# Changing an antibody Fv against a bacterial RlpA family protein

The target is a bacterial septal ring lytic transglycosylase RlpA family protein: MGHTESGEASFYDGKFQNRKTASGERYNHSLKTAAHNKIPLGSNVKVTNKSNGKSVIVKVNDRGPFAKGRVVDLSKSAFSSIGNPSSGVINVSIEVVQ

The starting Fv, numbered sequentially along each chain, is: VH: QVQLQESGPGLVKPSETLSLTCTVSGGSIELVKVLWGWIRQPPGKGLEWIGSILVGESPTYNPSLKSRVTISVDTSKNQFSLKMNSMTAADTAVYYCARIPIDWSYATGSYLSALVAYWGQGTLVTVSS VL: QSALTQPPSVSGAPGQRVAISCTGSSAYIGSNGNVHWYQQLPRTAPKLLIYGDSNRPSGVPDRFSGSQSGTSASLVITGLQPEDEADYFCQSLNSKTKVIVFGTGTKVTVL

The two are predicted to dock like this:
């Protein structure tokens, strides 16, 4: 409900499987997780693809992104549930839900 | 909180090899989307990136230094290291280790951006006879 | 020859505005490049000041701002304070070669 934000989302490359995130959890392509610079680690965020209206709920367990225009990085499964990985980025809105 | 600490000799003779180690505490060196790097600054001068490494991949080096630089990682010690051969007086500088988060680009299969987010306190290395 | 060029020095009186340019090629500054800025106080390590052209990390006063246009980036300090006297560096990446480059550096003097 609280924080909302819009921007681009990208996803983690497969080579990062099992590397540690900022929370100390290991990144797993199959889980619904995300990186954000300021949202508290452990928070749940609803990410909506602005082009098709599809949404996914992700747990923030990492920090980043830092590139211009990017608001969130998604696990591959989270990104794939709302968009096509071949596009590289999608335009999203995000909303902290709990 | 993550801290970076350089260690190694403060004095190196001309033509000899510099070896520095960076110990990472407060977090793992095995982070996703993070480079570990070395940057130097000659006294009174600017910053020069030496090279960096994404754990599990080959390092990338400053082309002007590539022939004499090696960066390596020891994940069991949570450390990464710099070796620089054939030191000269021009190599006298403060040497910083750094944590460098990257943003990934699917389109290029490479980095979109690299940000030097955390710096060690720096160690002065003097090259003198 | 650095790929990112800055003026060697700028100065201003307290309260004034100073601007620091960072110019380079499209390989380093452009629609795909992201320019970061660092403040280095005397005898200290550099510290991140601005990232992604214009974003301020927590704790950086809003009198610091960054922007990018064409092959140039700019750091602006408004309301200049004595503690702003430092060296300032821009930094970018050639994403193709993975080469990280710092600008030539600018000394800000508060008069």
């Amino acid at each position: 409900m609280g924080h909302t934000e819009s921007g681009e989302a990208s996803f983690y490359d497969g080579k990062f499987q099992n590397r540690k995130t900022a929370s100390g959890e290991r990144y797993n392509h199959s889980l619904k997780t995300a990186a954000h610079n300021k949202i508290p680690l452990g928070s749940n965020v609803k990410v909506t693809n602005k082009s098709n209206g599809k949404s996914v709920i992700v747990k923030v367990n990492d920090r980043g992104p830092f590139a211009k225009g990017r608001v969130v990085d998604l696990s591959k499964s989270a990104f794939s549930s709302i968009g096509n990985p071949s596009s590289g980025v999608i335009n999203v809105s995000i909303e902290v839900v709990q | 909180q993550v801290q970076l600490q350089e260690s190694g000799p403060g004095l190196v003779k001309p033509s000899e090899t510099l070896s520095l180690t960076c110990t990472v505490s407060g977090g793992s060196i095995e982070l996703v989307k993070v480079l570990w790097g070395w940057i130097r600054q000659p006294p009174g001068k600017g910053l020069e990136w030496i090279g960096s490494i994404l754990v599990g991949e080959s390092p990338t080096y400053n082309p002007s230094l590539k022939s004499r630089v090696t960066i390596s990682v020891d994940t069991s010690k949570n450390q990464f290291s710099l070796k620089m051969n054939s030191m000269t007086a021009a190599d006298t500088a403060v040497y910083y280790c750094a944590r460098i988060p990257i943003d990934w680009s699917y389109a290029t299969g490479s980095y979109l951006s690299a940000l030097v987010a955390y710096w060690g306190q720096g160690t002065l290395v003097t090259v003198s006879s | 020859q650095s790929a990112l060029t800055q003026p060697p020095s700028v100065s201003g009186a307290p309260g004034q505005r100073v601007a620091i340019s960072c110019t380079g090629s499209s390989a380093y500054i452009g629609s795909n490049g992201n320019v970061h800025w660092y403040q280095q106080l005397p005898r200290t390590a550099p510290k991140l000041l601005i990232y992604g052209d214009s974003n301020r990390p927590s704790g950086v006063p809003d009198r610091f701002s960054g922007s990018q246009s064409g092959t140039s980036a700019s750091l602006v300090i408004t309301g200049l304070q004595p503690e702003d006297e430092a060296d300032y560096f821009c930094q970018s990446l050639n994403s193709k070669t993975k080469v990280i480059v710092f600008g030539t550096g600018t000394k800000v003097t508060v008069l």

Every structure and every effect on binding described here comes from computation, not from experiment.

## Heavy Ser28 to Asn and Tyr106 to Arg

With heavy Ser28 to Asn and Tyr106 to Arg, predicted binding is greatly diminished. Heavy Asn28 lies against target Lys20, as serine does. Heavy Arg106 keeps tyrosine's contact with target Phe11 but leaves Ser86 and Gly88. Elsewhere, light Asp53 loses its salt bridge to target Lys68. These losses may contribute, and neither change is kept.

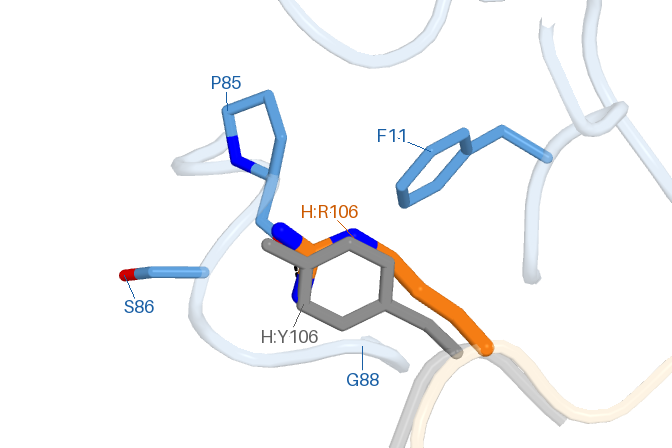
Heavy Tyr106 to Arg, with the old side chain gray, the new one orange, and target Phe11, Pro85, Ser86 and Gly88 blue. Only one of the repeated predictions is pictured each time, with dashes for its possible hydrogen bonds; some don't hold up in repeat predictions, and the text doesn't count them.

## Heavy Asp103 to Ser and Ser113 to Tyr

Put simply, heavy Asp103 to Ser with Ser113 to Tyr is predicted to make the binder stick far less tightly. Heavy Asp103 rests on target Pro65, Phe66 and Ala67 and hydrogen bonds to the backbone there. The shorter serine only grazes this loop, probably lacking the reach, while heavy Tyr113 merely keeps the contact with target Ala67. Both changes are dropped.

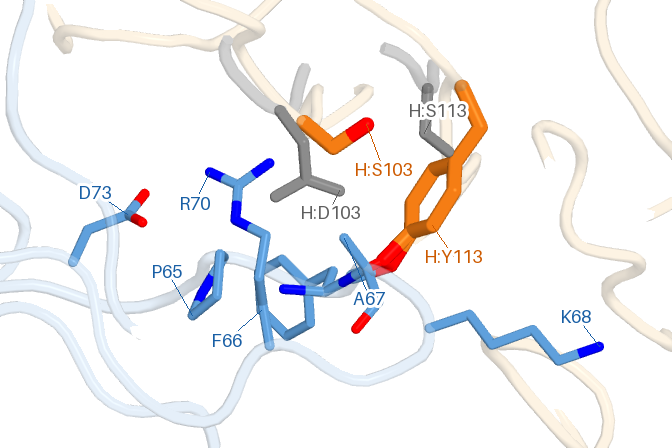
Heavy Asp103 to Ser and Ser113 to Tyr near target Pro65, Phe66 and Ala67.

## Heavy Glu57 to Leu and Tyr106 to Phe

Heavy Glu57 to Leu with Tyr106 to Phe is expected to strongly disfavor complex formation. Uncharged leucine cannot replace glutamate's salt bridge to target Lys15 and finds no lasting partner. Heavy Phe106, lacking the hydroxyl, stays on target Phe11 but trades Ser86 and Gly88 for Asp13. The lost charge pair is a plausible cause, and the starting design stands.

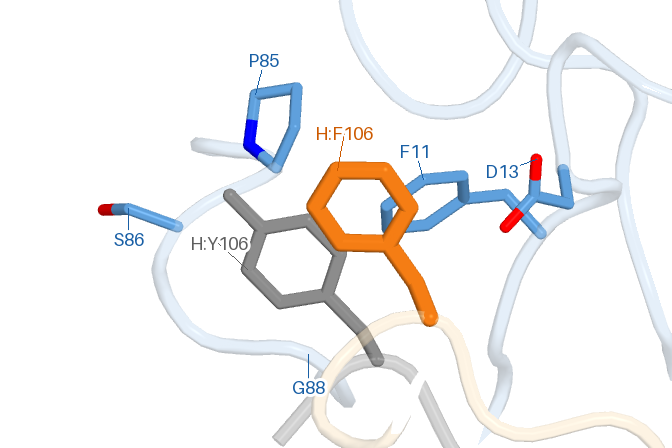
Heavy Tyr106 to Phe near target Phe11, Asp13, Ser86 and Gly88.

## Heavy Glu30 to Asp

With heavy Glu30 to Asp, modelled binding is diminished. The backbone hydrogen bond with target Lys20 survives, and aspartate adds a salt bridge to target Arg19, against which heavy Val55 now packs. Heavy Leu112, however, leaves target Ala67. These contacts do not readily explain the decline, and glutamate stays.

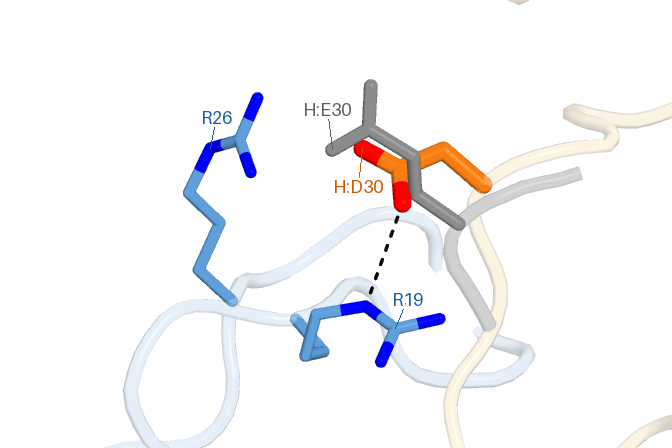
Heavy Glu30 to Asp near target Arg19 and Arg26.

## Heavy Leu54 to Ala and Glu57 to Thr

Heavy Leu54 to Ala with Glu57 to Thr makes the predicted grip much looser. In the best design so far, heavy Leu54 covers target Phe16 and heavy Glu57 pairs with target Lys15. The new complex cannot be placed reliably, so a loss of hydrophobic cover and charge pairing is only an inference. Neither change is kept.

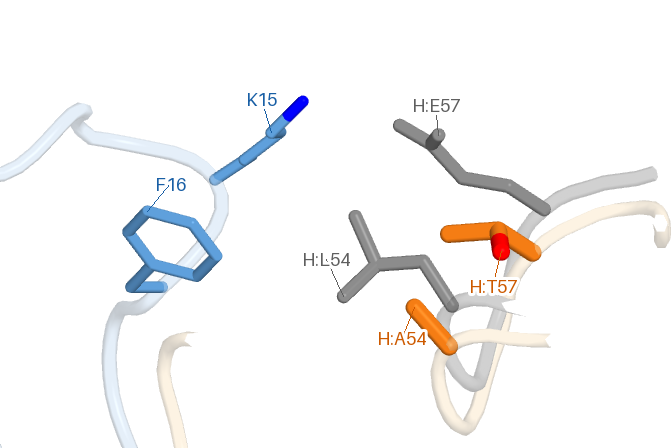
Heavy Leu54 to Ala and Glu57 to Thr near target Lys15 and Phe16.

## Light Gly33 to Thr

Light Gly33 to Thr is predicted to favor complex formation. Glycine makes no consistent contact, whereas the threonine backbone hydrogen bonds to target Lys68. A branched residue restricts backbone motion, so it may hold light CDR1 in a shape that receives the lysine. This becomes the best design so far.

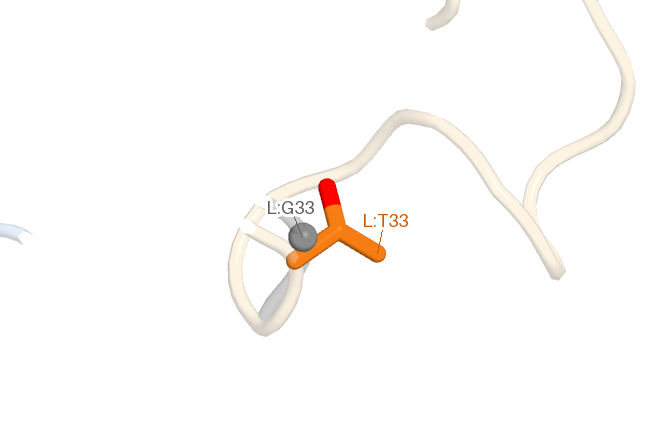
Light Gly33 to Thr, with no target residue near enough to draw.

## Heavy Leu31 to Ile and Leu54 to Val, light Gly52 to Trp

With heavy Leu31 to Ile, heavy Leu54 to Val and light Gly52 to Trp, computed binding is greatly diminished. Heavy residue 31 moves from target Lys20 to Thr21 and Ala22, and heavy Val54 loses target Phe16. Where glycine only brushes the target, light Trp52 presses on its Pro65 and Phe66 and bonds to the Phe66 backbone.

The binder shifts, perhaps to fit the bulky ring, and heavy Asp103, Trp104 and Tyr106 lose hydrogen bonds to target Ala67, Arg70 and Phe11, respectively. The changes are discarded.

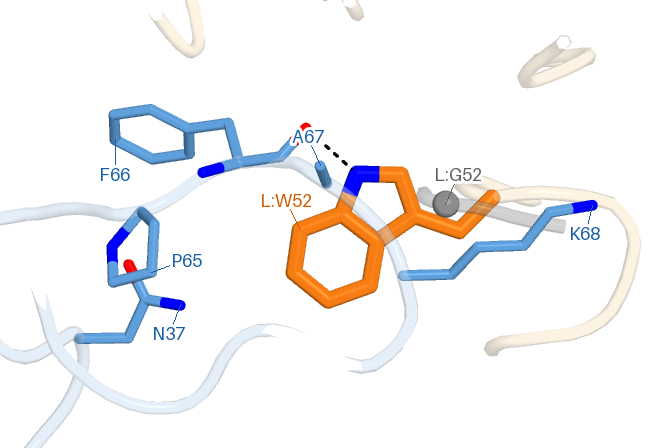
Light Gly52 to Trp near target Pro65, Phe66 and Lys68.

## Heavy Tyr106 to Lys and light Ser31 to Lys

Put simply, heavy Tyr106 to Lys with light Ser31 to Lys is predicted to make the binder stick more tightly. Heavy Lys106 gives up tyrosine's hydrogen bonds to the target backbone at Phe11 and Asp13, and lies along target Phe11 and Gly88. Light residue 31 keeps its backbone bond to target Lys68. The contacts leave the gain unexplained, but both changes are carried forward.

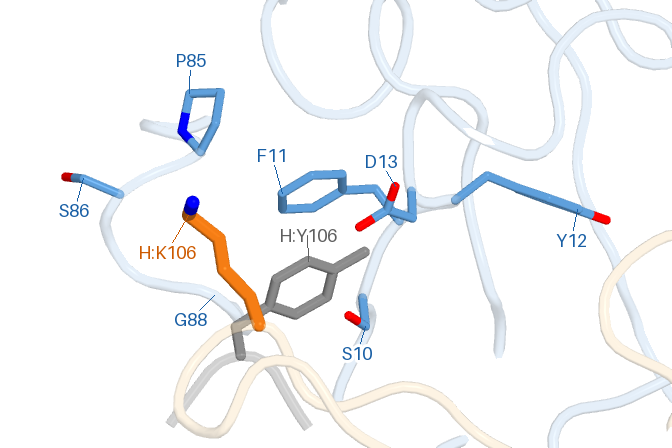
Heavy Tyr106 to Lys near target Phe11, Asp13 and Gly88.

## Heavy Pro101 to Leu and Leu115 to Tyr

Heavy Pro101 to Leu with Leu115 to Tyr is expected to strongly disfavor complex formation. Both positions still touch target Phe66. Elsewhere, gains include a salt bridge from heavy Lys106 to target Asp13, but packing is lost at target Thr21, Ala67 and Gly88. Larger side chains or the loss of proline's rigidity may distort heavy CDR3. Neither change is kept.

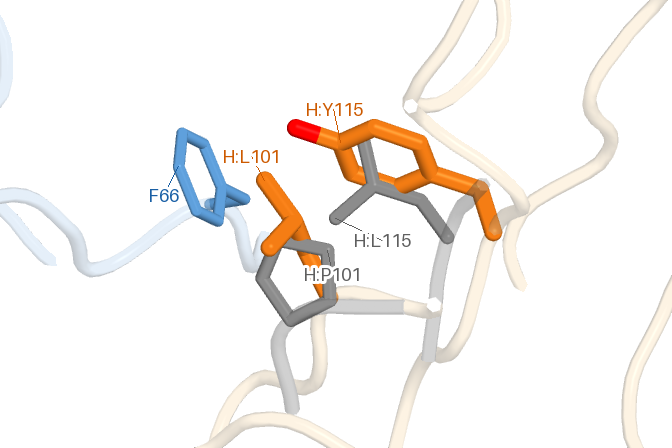
Heavy Pro101 to Leu and Leu115 to Tyr near target Phe66.

## Heavy Glu30 to Asp, Val55 to Leu and Gly109 to Arg

With heavy Glu30 to Asp, Val55 to Leu and Gly109 to Arg, predicted binding is roughly preserved. Heavy Asp30 adds salt bridges to target Arg19 and Arg26, heavy Leu55 keeps the backbone bond to Arg19, and heavy residue 109 remains without a regular partner. Heavy Glu57 stops packing against target Lys15. With no net benefit, the changes are set aside.

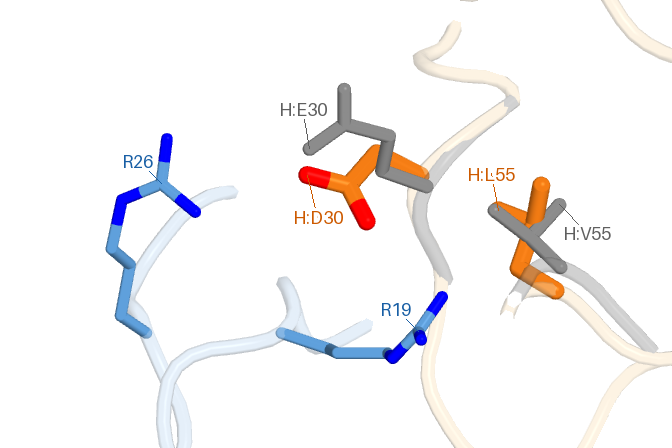
Heavy Glu30 to Asp and Val55 to Leu near target Arg19 and Arg26.

## Light Gly30 to Ser

Light Gly30 to Ser is predicted to leave the binder sticking about as tightly as before. Either residue hydrogen bonds to target Lys68 through its backbone, which may be why a small added side chain matters little. Glycine stays.

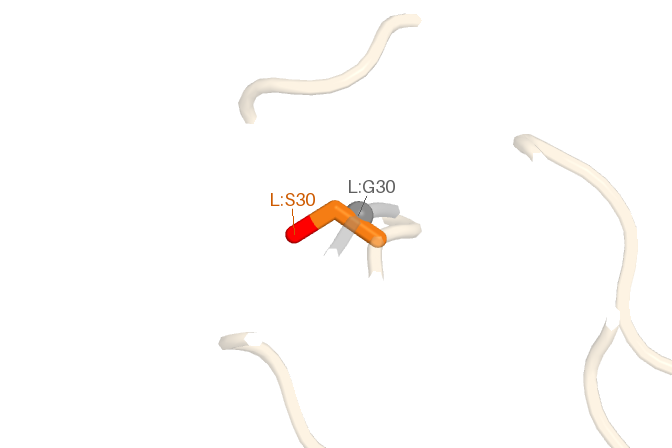
Light Gly30 to Ser, with no target residue near enough to draw.

## Heavy Val55 to Ala and light Asn34 to Leu

Heavy Val55 to Ala with light Asn34 to Leu strongly disfavors the modelled complex. Beforehand, heavy Val55 bonds through its backbone to target Arg19, while light Asn34 touches target Ala67 and bonds to the Lys68 backbone. Leucine's side chain cannot form that bond, a possible cause, but the new arrangement is too uncertain to inspect. Both changes are dropped.

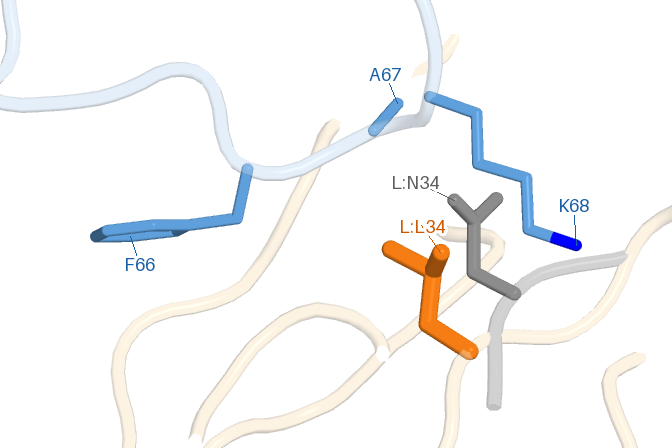
Light Asn34 to Leu near target Phe66, Ala67 and Lys68.

## Heavy Asp103 to Asn and Lys106 to Glu

With heavy Asp103 to Asn and Lys106 to Glu, computed binding is diminished. Asparagine removes a negative charge near target Asp73 but loses the bonds to the target backbone at Phe66 and Ala67, which a carboxylate may accept better. Heavy Glu106 leaves target Gly88 and pairs with target Lys76, yet approaches the similarly charged Asp13. Heavy Trp104 also loses its bond to target Arg70. Neither change is kept.

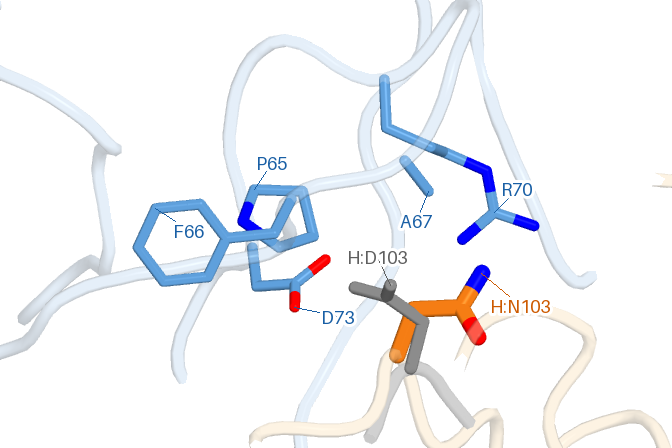
Heavy Asp103 to Asn near target Phe66, Ala67 and Asp73.

## Light Thr33 to Asn and Asn34 to Tyr

Put simply, light Thr33 to Asn with Asn34 to Tyr is expected to make the binder stick far less tightly. Light Asn33 loses the backbone bond to target Lys68. Light Tyr34 retains asparagine's contacts and also lies against that lysine, but its bulk may unsettle the fit, since the heavy chain loses packing at target Lys15, Thr21 and Pro65. The best design so far stands.

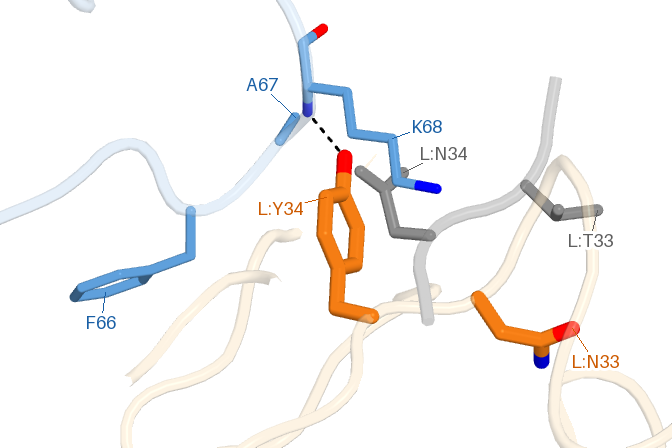
Light Thr33 to Asn and Asn34 to Tyr near target Phe66, Ala67 and Lys68.

## Heavy Ser113 to Lys and light Asn34 to Gly

Heavy Ser113 to Lys with light Asn34 to Gly is predicted to strongly disfavor complex formation. No dependable structure emerges. Glycine removes the side chain that meets target Ala67 and Lys68, while lysine may be too large where serine just skims target Ala67. Either could be responsible, and both are discarded.

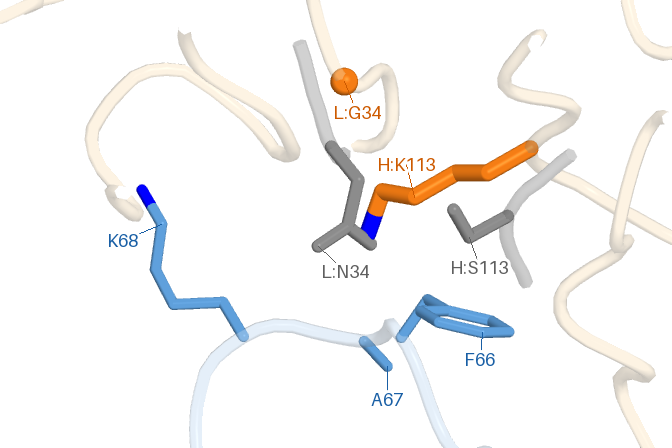
Heavy Ser113 to Lys and light Asn34 to Gly near target Phe66, Ala67 and Lys68.

## Heavy Val32 to Ala and Trp104 to Tyr, light Asn55 to Lys

With heavy Val32 to Ala, heavy Trp104 to Tyr and light Asn55 to Lys, predicted binding is enhanced. Heavy Ala32 loses target Thr21 but keeps Tyr12, Phe16 and the backbone bond with Lys20. Heavy Tyr104 gives up target Asp13 and Lys15 while retaining its backbone bond to Arg70. The longer light Lys55 bonds to the target Arg70 backbone, where asparagine has no stable contact. That bond may help, although no change is tested alone. All are kept.

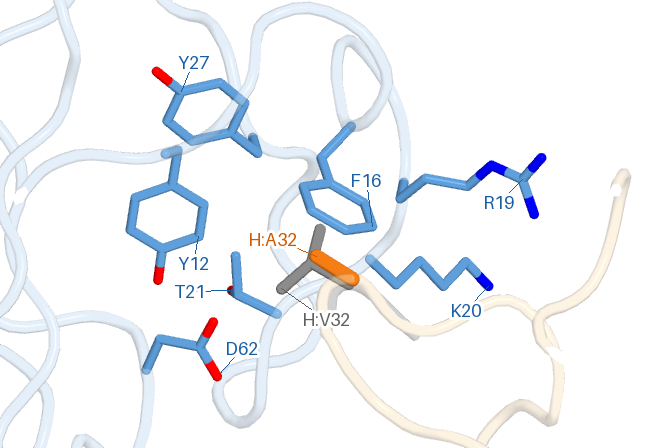
Heavy Val32 to Ala near target Tyr12, Phe16, Lys20 and Thr21.

## The resulting Fv

This last design is the best overall, with far stronger predicted binding than the start. It carries heavy Val32 to Ala, Trp104 to Tyr and Tyr106 to Lys, with light Ser31 to Lys, Gly33 to Thr and Asn55 to Lys.

Its sequence is: VH: QVQLQESGPGLVKPSETLSLTCTVSGGSIELAKVLWGWIRQPPGKGLEWIGSILVGESPTYNPSLKSRVTISVDTSKNQFSLKMNSMTAADTAVYYCARIPIDYSKATGSYLSALVAYWGQGTLVTVSS VL: QSALTQPPSVSGAPGQRVAISCTGSSAYIGKNTNVHWYQQLPRTAPKLLIYGDSKRPSGVPDRFSGSQSGTSASLVITGLQPEDEADYFCQSLNSKTKVIVFGTGTKVTVL

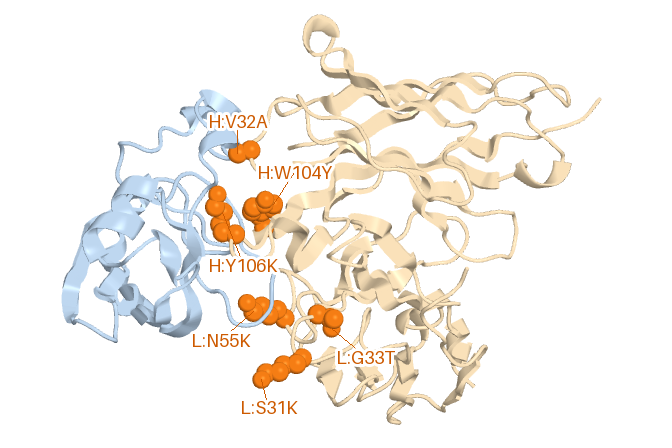
The final complex, with the target pale blue, the binder pale orange and side chains that differ from the start as orange spheres.

## What this target wants from a binder

The predictions favor a close fit around the target loop from Pro65 to Arg70. Heavy Pro101, heavy Leu115 and light Tyr51 offer nonpolar surfaces to target Phe66, while the carboxylate of heavy Asp103 and the amide of light Asn34 bond to the loop's backbone. Target Lys68 is met by acidic light Asp53, polar light Gln68 and the backbone of light residues 30, 31 and 33. Threonine at light 33 is the only change shown to help by itself.

On the neighboring patch, the predictions favor a small nonpolar heavy residue 32 against target Tyr12 and Phe16, heavy Leu54 on Phe16, and backbone pairing with target Lys20. Heavy Lys33 and Glu57 supply charges opposite to target Asp73 and Lys15. Heavy position 106 need not be aromatic.

The predictions argue against replacing heavy Glu57, heavy Asp103 or light Asn34, shortening heavy Leu54, or adding bulk around target Phe66 and Ala67, although these warnings all rest on combined changes. They also give no reason to shorten heavy Glu30 to Asp, whose extra salt bridges come without a gain in computed binding.